Client: The target is a Cupin 2 conserved barrel domain-containing protein from Actinomycetes.

Target sequence: MDKKSLTAAARQQLKLAASATSGRSSQTLYGGHTHSLRQTLIALTAGQSLAEHETHGEATLQVLTGTLILICGTNEWKGSPGDLLVIPSARHSVKAIDDAVFLLTVAK

Starting minibinder: SRRAREFVERIREVHEKLKAGDEQAAKDFHGDPKNFKRLEKLFGGDWEAVALFDERANTVDPERFEELIEDLEDIIERMEHQ

Predicted complex (target, then binder):
């Protein structure tokens, strides 16, 4: 049985993101070649973003720390800790308003 | 997607050097911003690919480097089955 503290992992990833030149850090929490599900913890320092792209398959974004905005066309969805955002299939991007950590879940 | 596979082959070359004890090859690969830019372009900005690169490209552990290769190949396969 494998158990991970999302709270502790989020704190660690923010520290790593703060010292990274990119302002980003990530940790795969679940997934791999033999799995249909991937869950990735992503930390972004304030103002950092992930580029616009199109998702193939179903995906969600759960905000663990800080605040962010999910952007799709002219639509914006603000996320705060505890929020779950359903990622649209259309092209989308995300920007951290302050230092933020979220859990990205993707079904293959 | 052919070019994405070619990029992964370059990563395999770094992996072979790392398995042979050349930890600096892995550090040089990650430290070159051209490699991140190339990955982002070839994978269409895919957040999983960016996250995997951020997580694993700076490692000197051959097993974690191999996991990067496997996961990038999975992403390429999904892109090709559109």
């Amino acid at each position: 049985m494998d158990k991970k503290s999302l709270t502790a992992a989020a704190r660690q990833q923010l520290k790593l993101a703060a010292s990274a030149t990119s302002g980003r850090s990530s940790q795969t929490l679940y997934g791999g070649h033999t799995h249909s599900l991937r869950q990735t913890l992503i930390a972004l320092t304030a103002g950092q973003s992930l580029a616009e792209h199109e998702t193939h398959g179903e995906a969600t974004l759960q905000v663990l720390t800080g605040t962010l905005i999910l952007i799709c066309g002219t639509n914006e969805w603000k996320g705060s800790p505890g929020d779950l955002l359903v990622i649209p299939s259309a092209r989308h991007s995300v920007k951290a308003i302050d230092d933020a950590v979220f859990l990205l879940t993707v079904a293959k | 997607s052919r070019r994405a596979r070619e990029f992964v082959e370059r990563i395999r070359e770094v992996h072979e050097k790392l398995k042979a004890g050349d930890e600096q090859a892995a550090k040089d690969f990650h430290g070159d911003p051209k490699n991140f830019k190339r990955l982002e372009k070839l994978f269409g900005g895919d957040w999983e690919a960016v996250a995997l690169f951020d997580e694993r490209a700076n490692t000197v552990d051959p097993e974690r480097f191999e996991e990067l290769i496997e996961d990038l190949e999975d992403i390429i396969e999904r892109m090709e089955h559109q």

Consultant: All structures and binding effects here are predicted by a model, and none is an experimental finding.

Client: What does E48A/D54H/E55N/D74N do to the binder?

Consultant: Binder Glu48 and Asp54 form salt bridges with target Arg38 and Arg24, while its Glu55 and Asp74 hydrogen-bond to target Thr28 and His33. The variant scores far below the start and cannot be placed reliably. Removing so much negative charge opposite arginines probably hurts, though no single swap can be blamed.

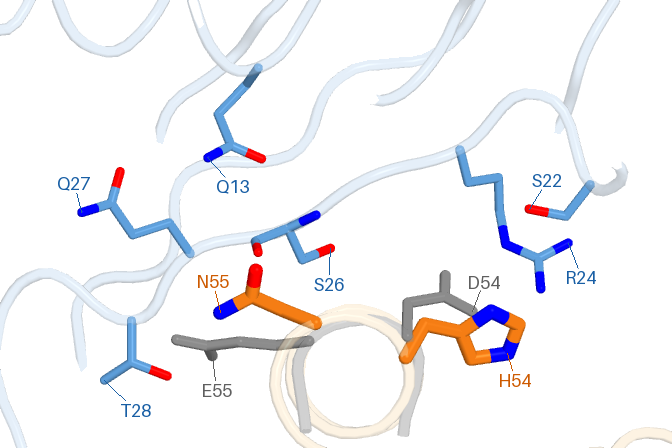
E55N and D54H overlaid on the earlier pose near target Arg24 and Thr28, with old side chains gray, new ones orange and target residues blue. Only one of the repeated predictions is pictured each time, with dashes for its possible hydrogen bonds; the text goes by what most predictions agree on, which may be fewer bonds.

Client: What about E40V/K41E/G44K/T59V?

Consultant: Binder Glu40 grazes target Ala51, and Gly44 grazes target Glu52 and His53; the other two lack lasting contacts. This is a better predicted binder and becomes the running best. The new side chains add no contacts, but binder Ala51 gains a backbone hydrogen bond to target Ser26, so the benefit may be indirect.

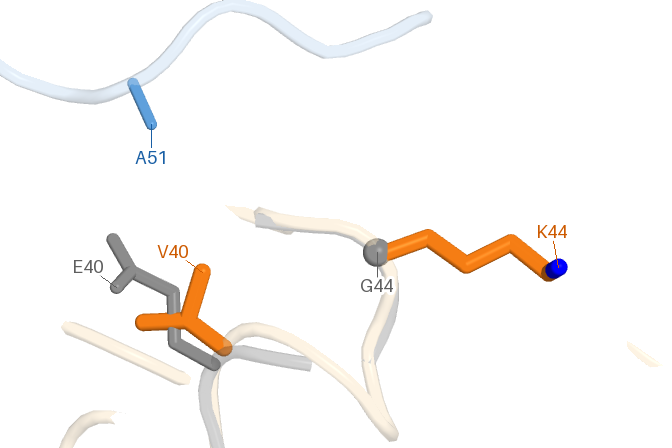
G44K and E40V, with target Ala51.

Client: And L39F/R56M on top of that?

Consultant: Binder Leu39 stays off the target, while Arg56 brushes target Leu16 and Ser26. The variant scores above the running best, so both swaps stay. Neither new residue holds a contact, and the bond to target Ser26 disappears, leaving the gain unexplained.

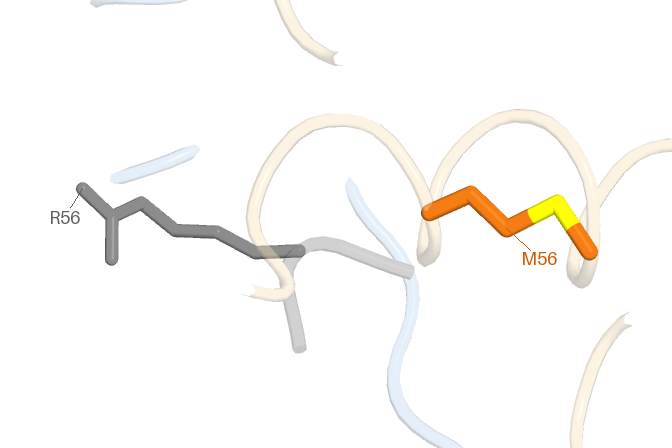
R56M, with the old binder overlaid on the new pose.

Client: How does K44L/D54H/R64V/L68K fare?

Consultant: Binder Asp54 pairs with target Arg24; the others only skim target His53, Thr28 or Arg38. It is a far poorer predicted binder. His54 rests against target Arg24 without a salt bridge, and Lys68 puts positive charge beside target Arg38. Both plausibly spoil the charge match.

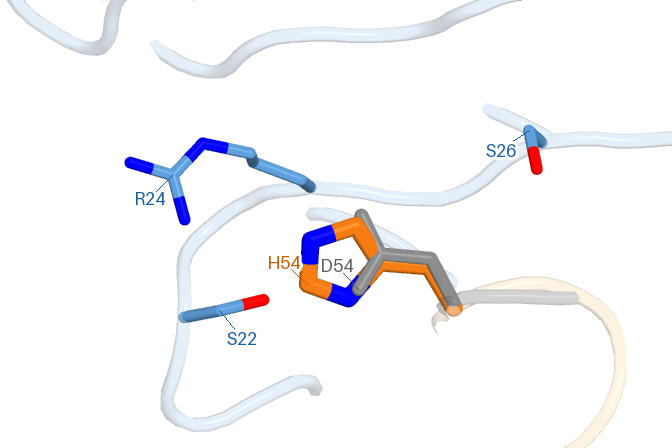
D54H, with target Ser22, Arg24 and Ser26.

Client: What happens with H30F/F36K?

Consultant: Binder His30 has no regular partner, while Phe36 lies against target Arg24. By the model, this variant is much less likely to bind. Phe30 adds no contact, and Lys36 only grazes target Thr21 and Ser22. Trading an aromatic ring for a positive charge near an arginine may be the cost.

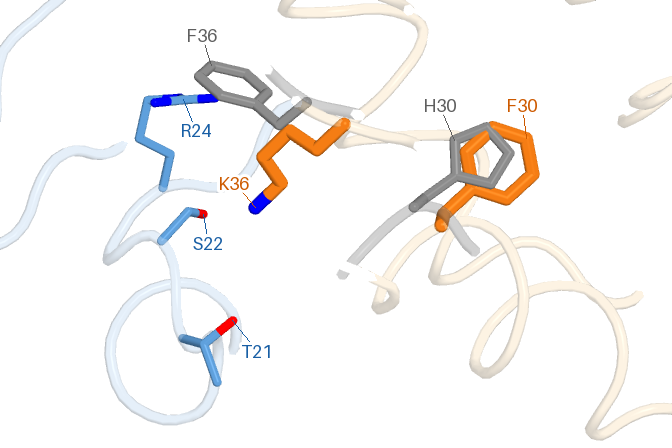
F36K and H30F, with target Thr21, Ser22 and Arg24.

Client: And V40E/E41R?

Consultant: Neither old binder residue keeps contact with the target. The variant scores above the running best and replaces it. The restored Glu40 now forms a salt bridge with target Arg24, a likely benefit, although Arg41 could contribute without touching the target. Binder Phe36 shifts from target Arg24 to Thr21 and Ser22, binder Pro33 meets that threonine too, and binder Glu48 stops packing against target Arg38.

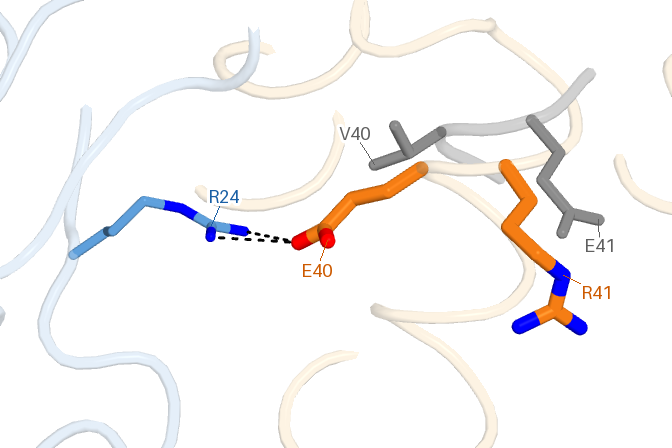
V40E and E41R, with target Arg24.

Client: What about E40D/K44R/E55H/L68A?

Consultant: Binder Glu40 pairs with target Arg24, and Lys44 and Leu68 make glancing contacts. Binder Glu55 lies along target Ser26, Gln27 and Thr28, hydrogen-bonding to that threonine's backbone and side chain. The result is a poorer predicted binder. Asp40 keeps the salt bridge, but His55 loses the serine contact and the side-chain bond, which may explain the drop.

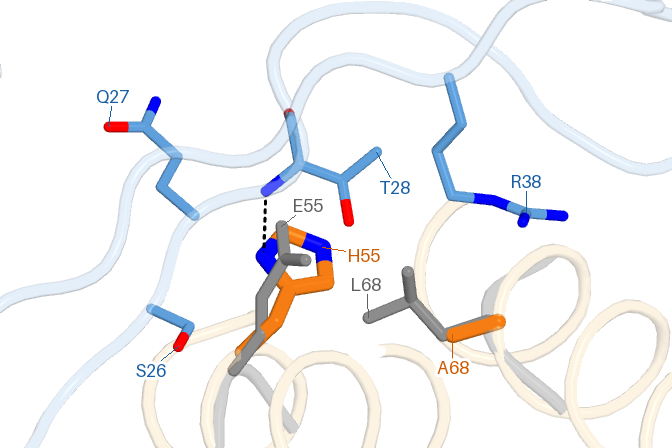
E55H and L68A, with target Ser26, Gln27, Thr28 and Arg38.

Client: How does G31L/E40Y/L52D/D71W do?

Consultant: Binder Glu40 and Asp71 pair with target Arg24 and Arg38, and the aspartate also bonds to the backbone of target His33. Gly31 and Leu52 touch the target only lightly. This scores far below the running best. Tyr40 and Trp71 still pack against the target, but lose those polar links, and a new salt bridge from Asp52 to target Arg38 apparently cannot compensate.

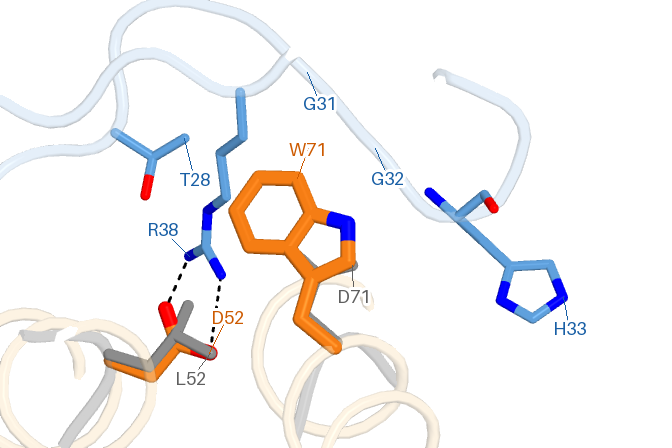
D71W and L52D, with target Thr28, Gly32, His33 and Arg38.

Client: And K44S/E55N?

Consultant: Binder Lys44 skims target Glu52 and His53, while Glu55 grips target Thr28. The model makes this variant less likely to bind. Ser44 keeps the same light contacts. Asn55 retains the backbone bond but loses its packing on the threonine and the bond to its hydroxyl, perhaps because asparagine is shorter.

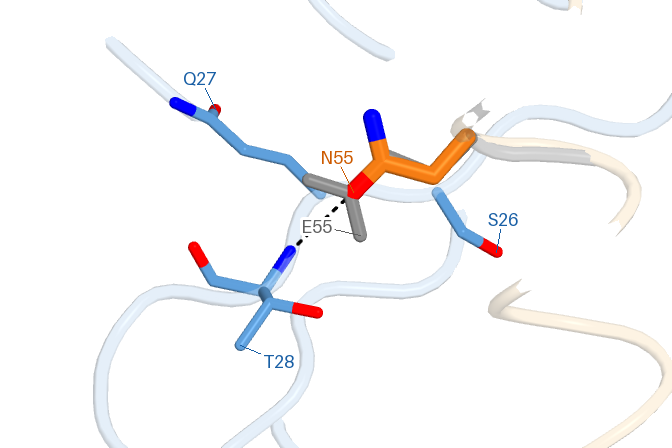
E55N, with target Ser26, Gln27 and Thr28.

Client: What does D46T/E55K give?

Consultant: Binder Asp46 brushes target His53 and His56, and Glu55 bonds to target Thr28. The variant is a far poorer predicted binder, with no dependable pose. Lysine's side chain cannot accept hydrogen bonds as glutamate does, a plausible cause, though Thr46 may share the blame.

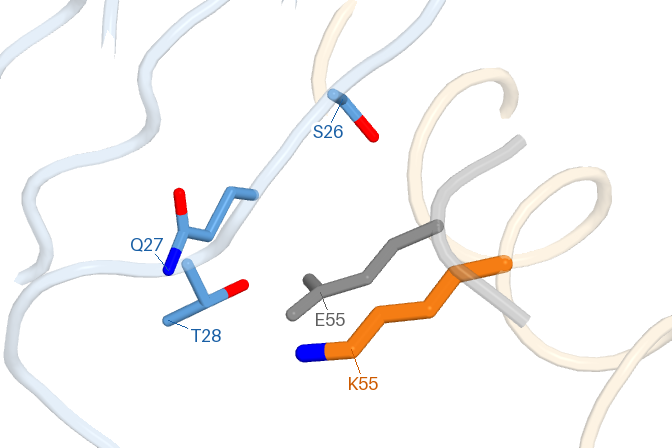
E55K, with target Ser26, Gln27 and Thr28.

Client: What about E48Y/D54Y?

Consultant: Binder Glu48 sits against target Val106, and Asp54 pairs with target Arg24. This pair scores far below the running best. Tyr48 moves to target Arg38, while Tyr54 contacts target Ser22, Arg24 and Ser25. Its hydrogen bond to the arginine seems a poor substitute for a salt bridge, and binder Pro33 and Phe36 also lose their packing.

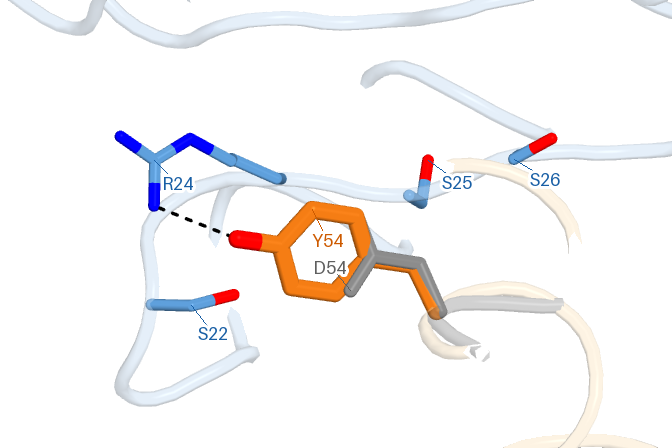
D54Y, with target Ser22, Arg24, Ser25 and Ser26.

Client: And E40W/W47L/D54H/D71Q?

Consultant: The binder's three acids pair with target Arg24 and Arg38. Its Trp47 nestles among target Leu50, His53, His92, Ser93, Val94 and Leu104, hydrogen-bonding to target His53 and the backbone of target Ala51. Binding is much less likely, by the model. The smaller Leu47 reaches only part of that pocket, and the salt bridges vanish. Either loss could matter.

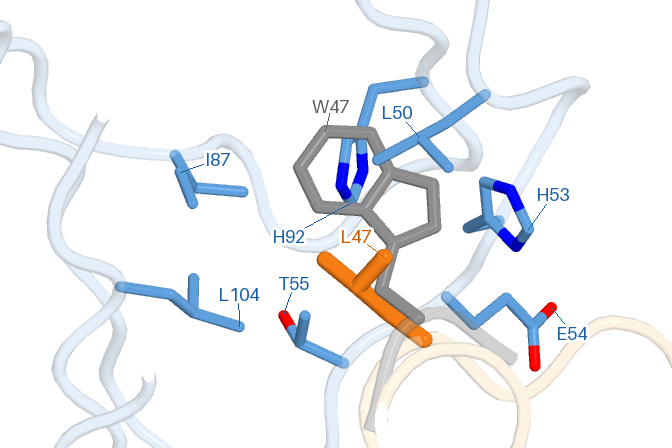
W47L, with target Leu50, His53, Glu54, Thr55, His92 and Leu104.

Client: How does V50E/D54Q/E55Q/R78Y compare?

Consultant: Binder Val50 grazes target Arg24 and Leu50, Asp54 and Glu55 hold target Arg24 and Thr28, and binder Arg78 has no lasting partner. It scores far below the running best, and its placement is uncertain. Neutralizing both central acids is a reasonable suspect, but there are no reliable contacts to check.

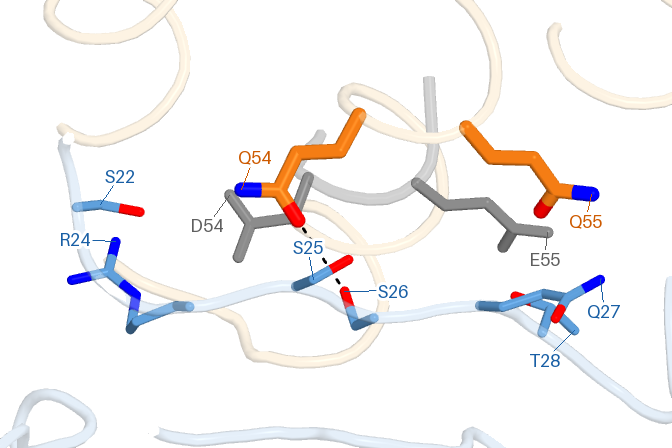
E55Q and D54Q, with target Arg24, Ser26, Gln27 and Thr28.

Client: What happens with A51Y/D74Y?

Consultant: Binder Ala51, on the same helix as Trp47, touches target Ile42, and Asp74 hydrogen-bonds to target His33. This is a much poorer predicted binder. Tyr51 additionally reaches target Leu50 and Leu104, possibly crowding the tryptophan, which loses contact with target Ser93. Tyr74 stays against the histidine but gives up the hydrogen bond, another possible cost.

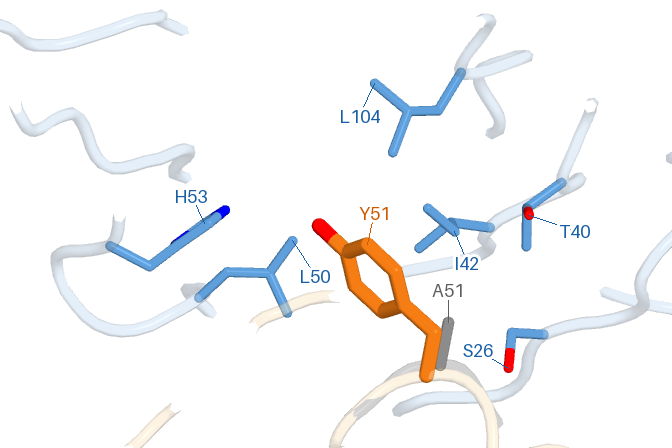
A51Y, with target Ser26, Ile42, Leu50 and Leu104.

Client: And F36Q/E55Q?

Consultant: Binder Phe36 covers target Thr21 and Ser22, while Glu55 holds target Thr28. The variant scores below the running best. Gln36 trades packing for a hydrogen bond to target Thr21. Gln55 keeps the hydrogen bonds to target Thr28 but no longer packs against it. The lost ring, the lost charge or both may be responsible.

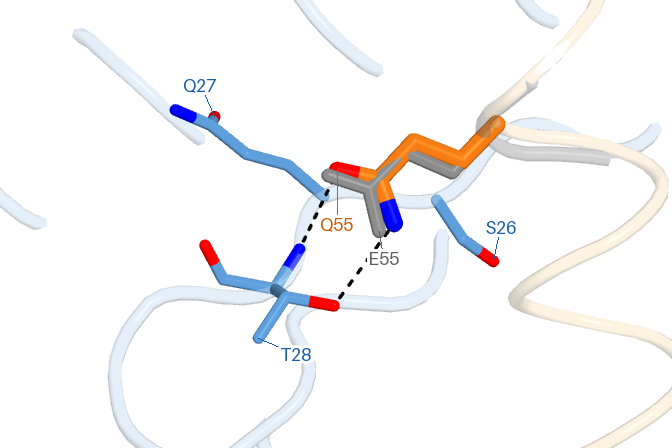
E55Q, with target Ser26, Gln27 and Thr28.

Client: What about D54E/L68R?

Consultant: Binder Asp54 pairs with target Arg24, and Leu68 skims target Thr28 and Arg38. The model finds this far less likely to bind. Glu54 keeps the salt bridge, but Arg68 brings like charge near target Arg38, and binder Pro33 and Phe36 lose their packing. Repulsion may contribute, as may a shift caused by the longer acid.

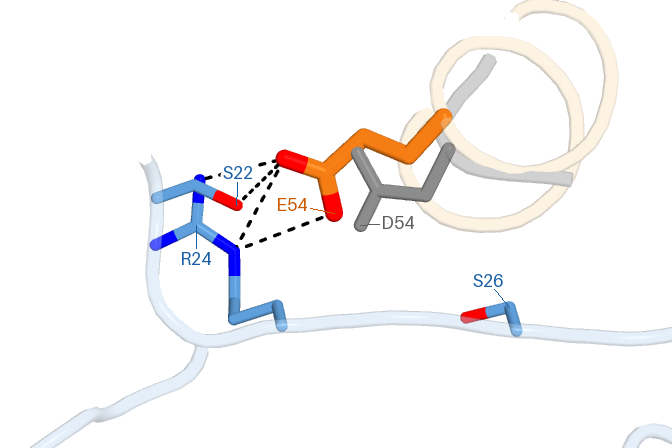
D54E, with target Ser22, Arg24 and Ser26.

Client: How does E48W/L52Q fare?

Consultant: Binder Glu48 rests on target Val106, while Leu52 brushes target Thr28 and Arg38. It is a far poorer predicted binder. Trp48 lies against target Arg38 and Gln52 bonds to target Thr28, but the packing on target Thr21 and Ser22 is lost. As with tyrosine, bulk at position 48 may shift the binder.

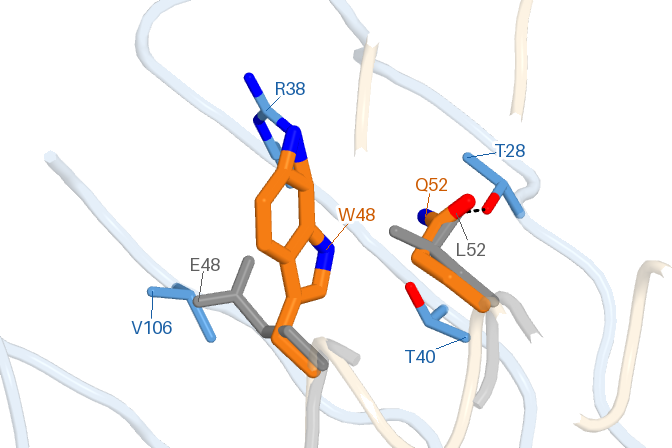
E48W and L52Q, with target Thr28, Arg38, Thr40 and Val106.

Client: And G45H/D46H?

Consultant: In the binder loop before Trp47, Gly45 grazes target Ala51 and His53, and Asp46 grazes target His53 and His56. The variant scores far below the running best. Both new histidines bond through their backbones to target His53, but binder Trp47 loses its bond to target Ala51 and its contact with target Ser93. The altered loop may seat the tryptophan less well.

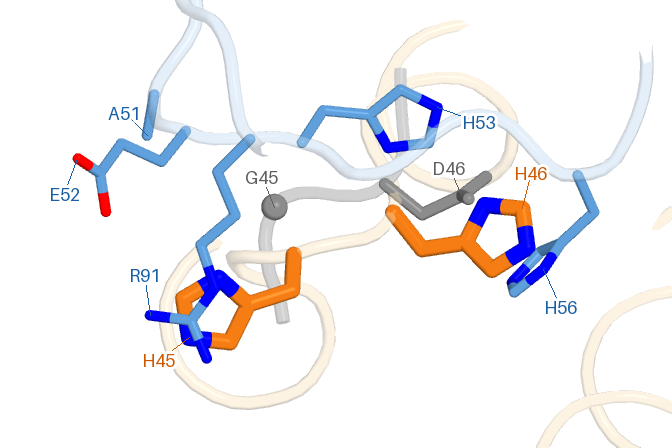
G45H and D46H, with target Ala51, His53, His56 and Arg91.

Client: Which design comes out best overall?

Consultant: The one reached with V40E/E41R, a far better predicted binder than the start. Its net swaps are L39F/K41R/G44K/R56M/T59V, with position 40 back to glutamate. None of those five makes firm target contact, so they may act by adjusting how the binder sits.

Final sequence: SRRAREFVERIREVHEKLKAGDEQAAKDFHGDPKNFKRFERLFKGDWEAVALFDEMANVVDPERFEELIEDLEDIIERMEHQ

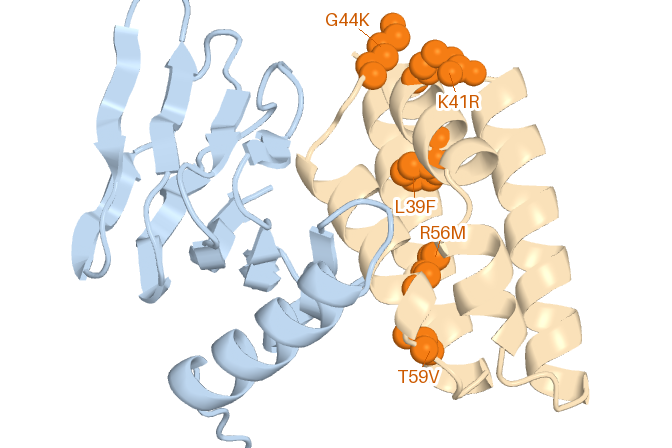
The final complex, with the target pale blue, the binder pale orange and side chains that differ from the start as orange spheres.

Client: What does this target want from a binder?

Consultant: The swaps come in groups, so individual roles are inferred. The predictions favor a large aromatic, binder Trp47, in the pocket around target Leu50, Val94 and Leu104, with a small binder Ala51 against target Ile42 and Phe36 over target Thr21 and Ser22. Around these they favor binder acids: Glu40 and Asp54 for target Arg24, Asp71 for target Arg38, Glu55 for target Thr28, and Asp74 for target His33. They disfavor replacing those acids, placing positive charge at binder position 68, adding bulk at 48 or 51, and disturbing the binder's loop at Gly45 and Asp46.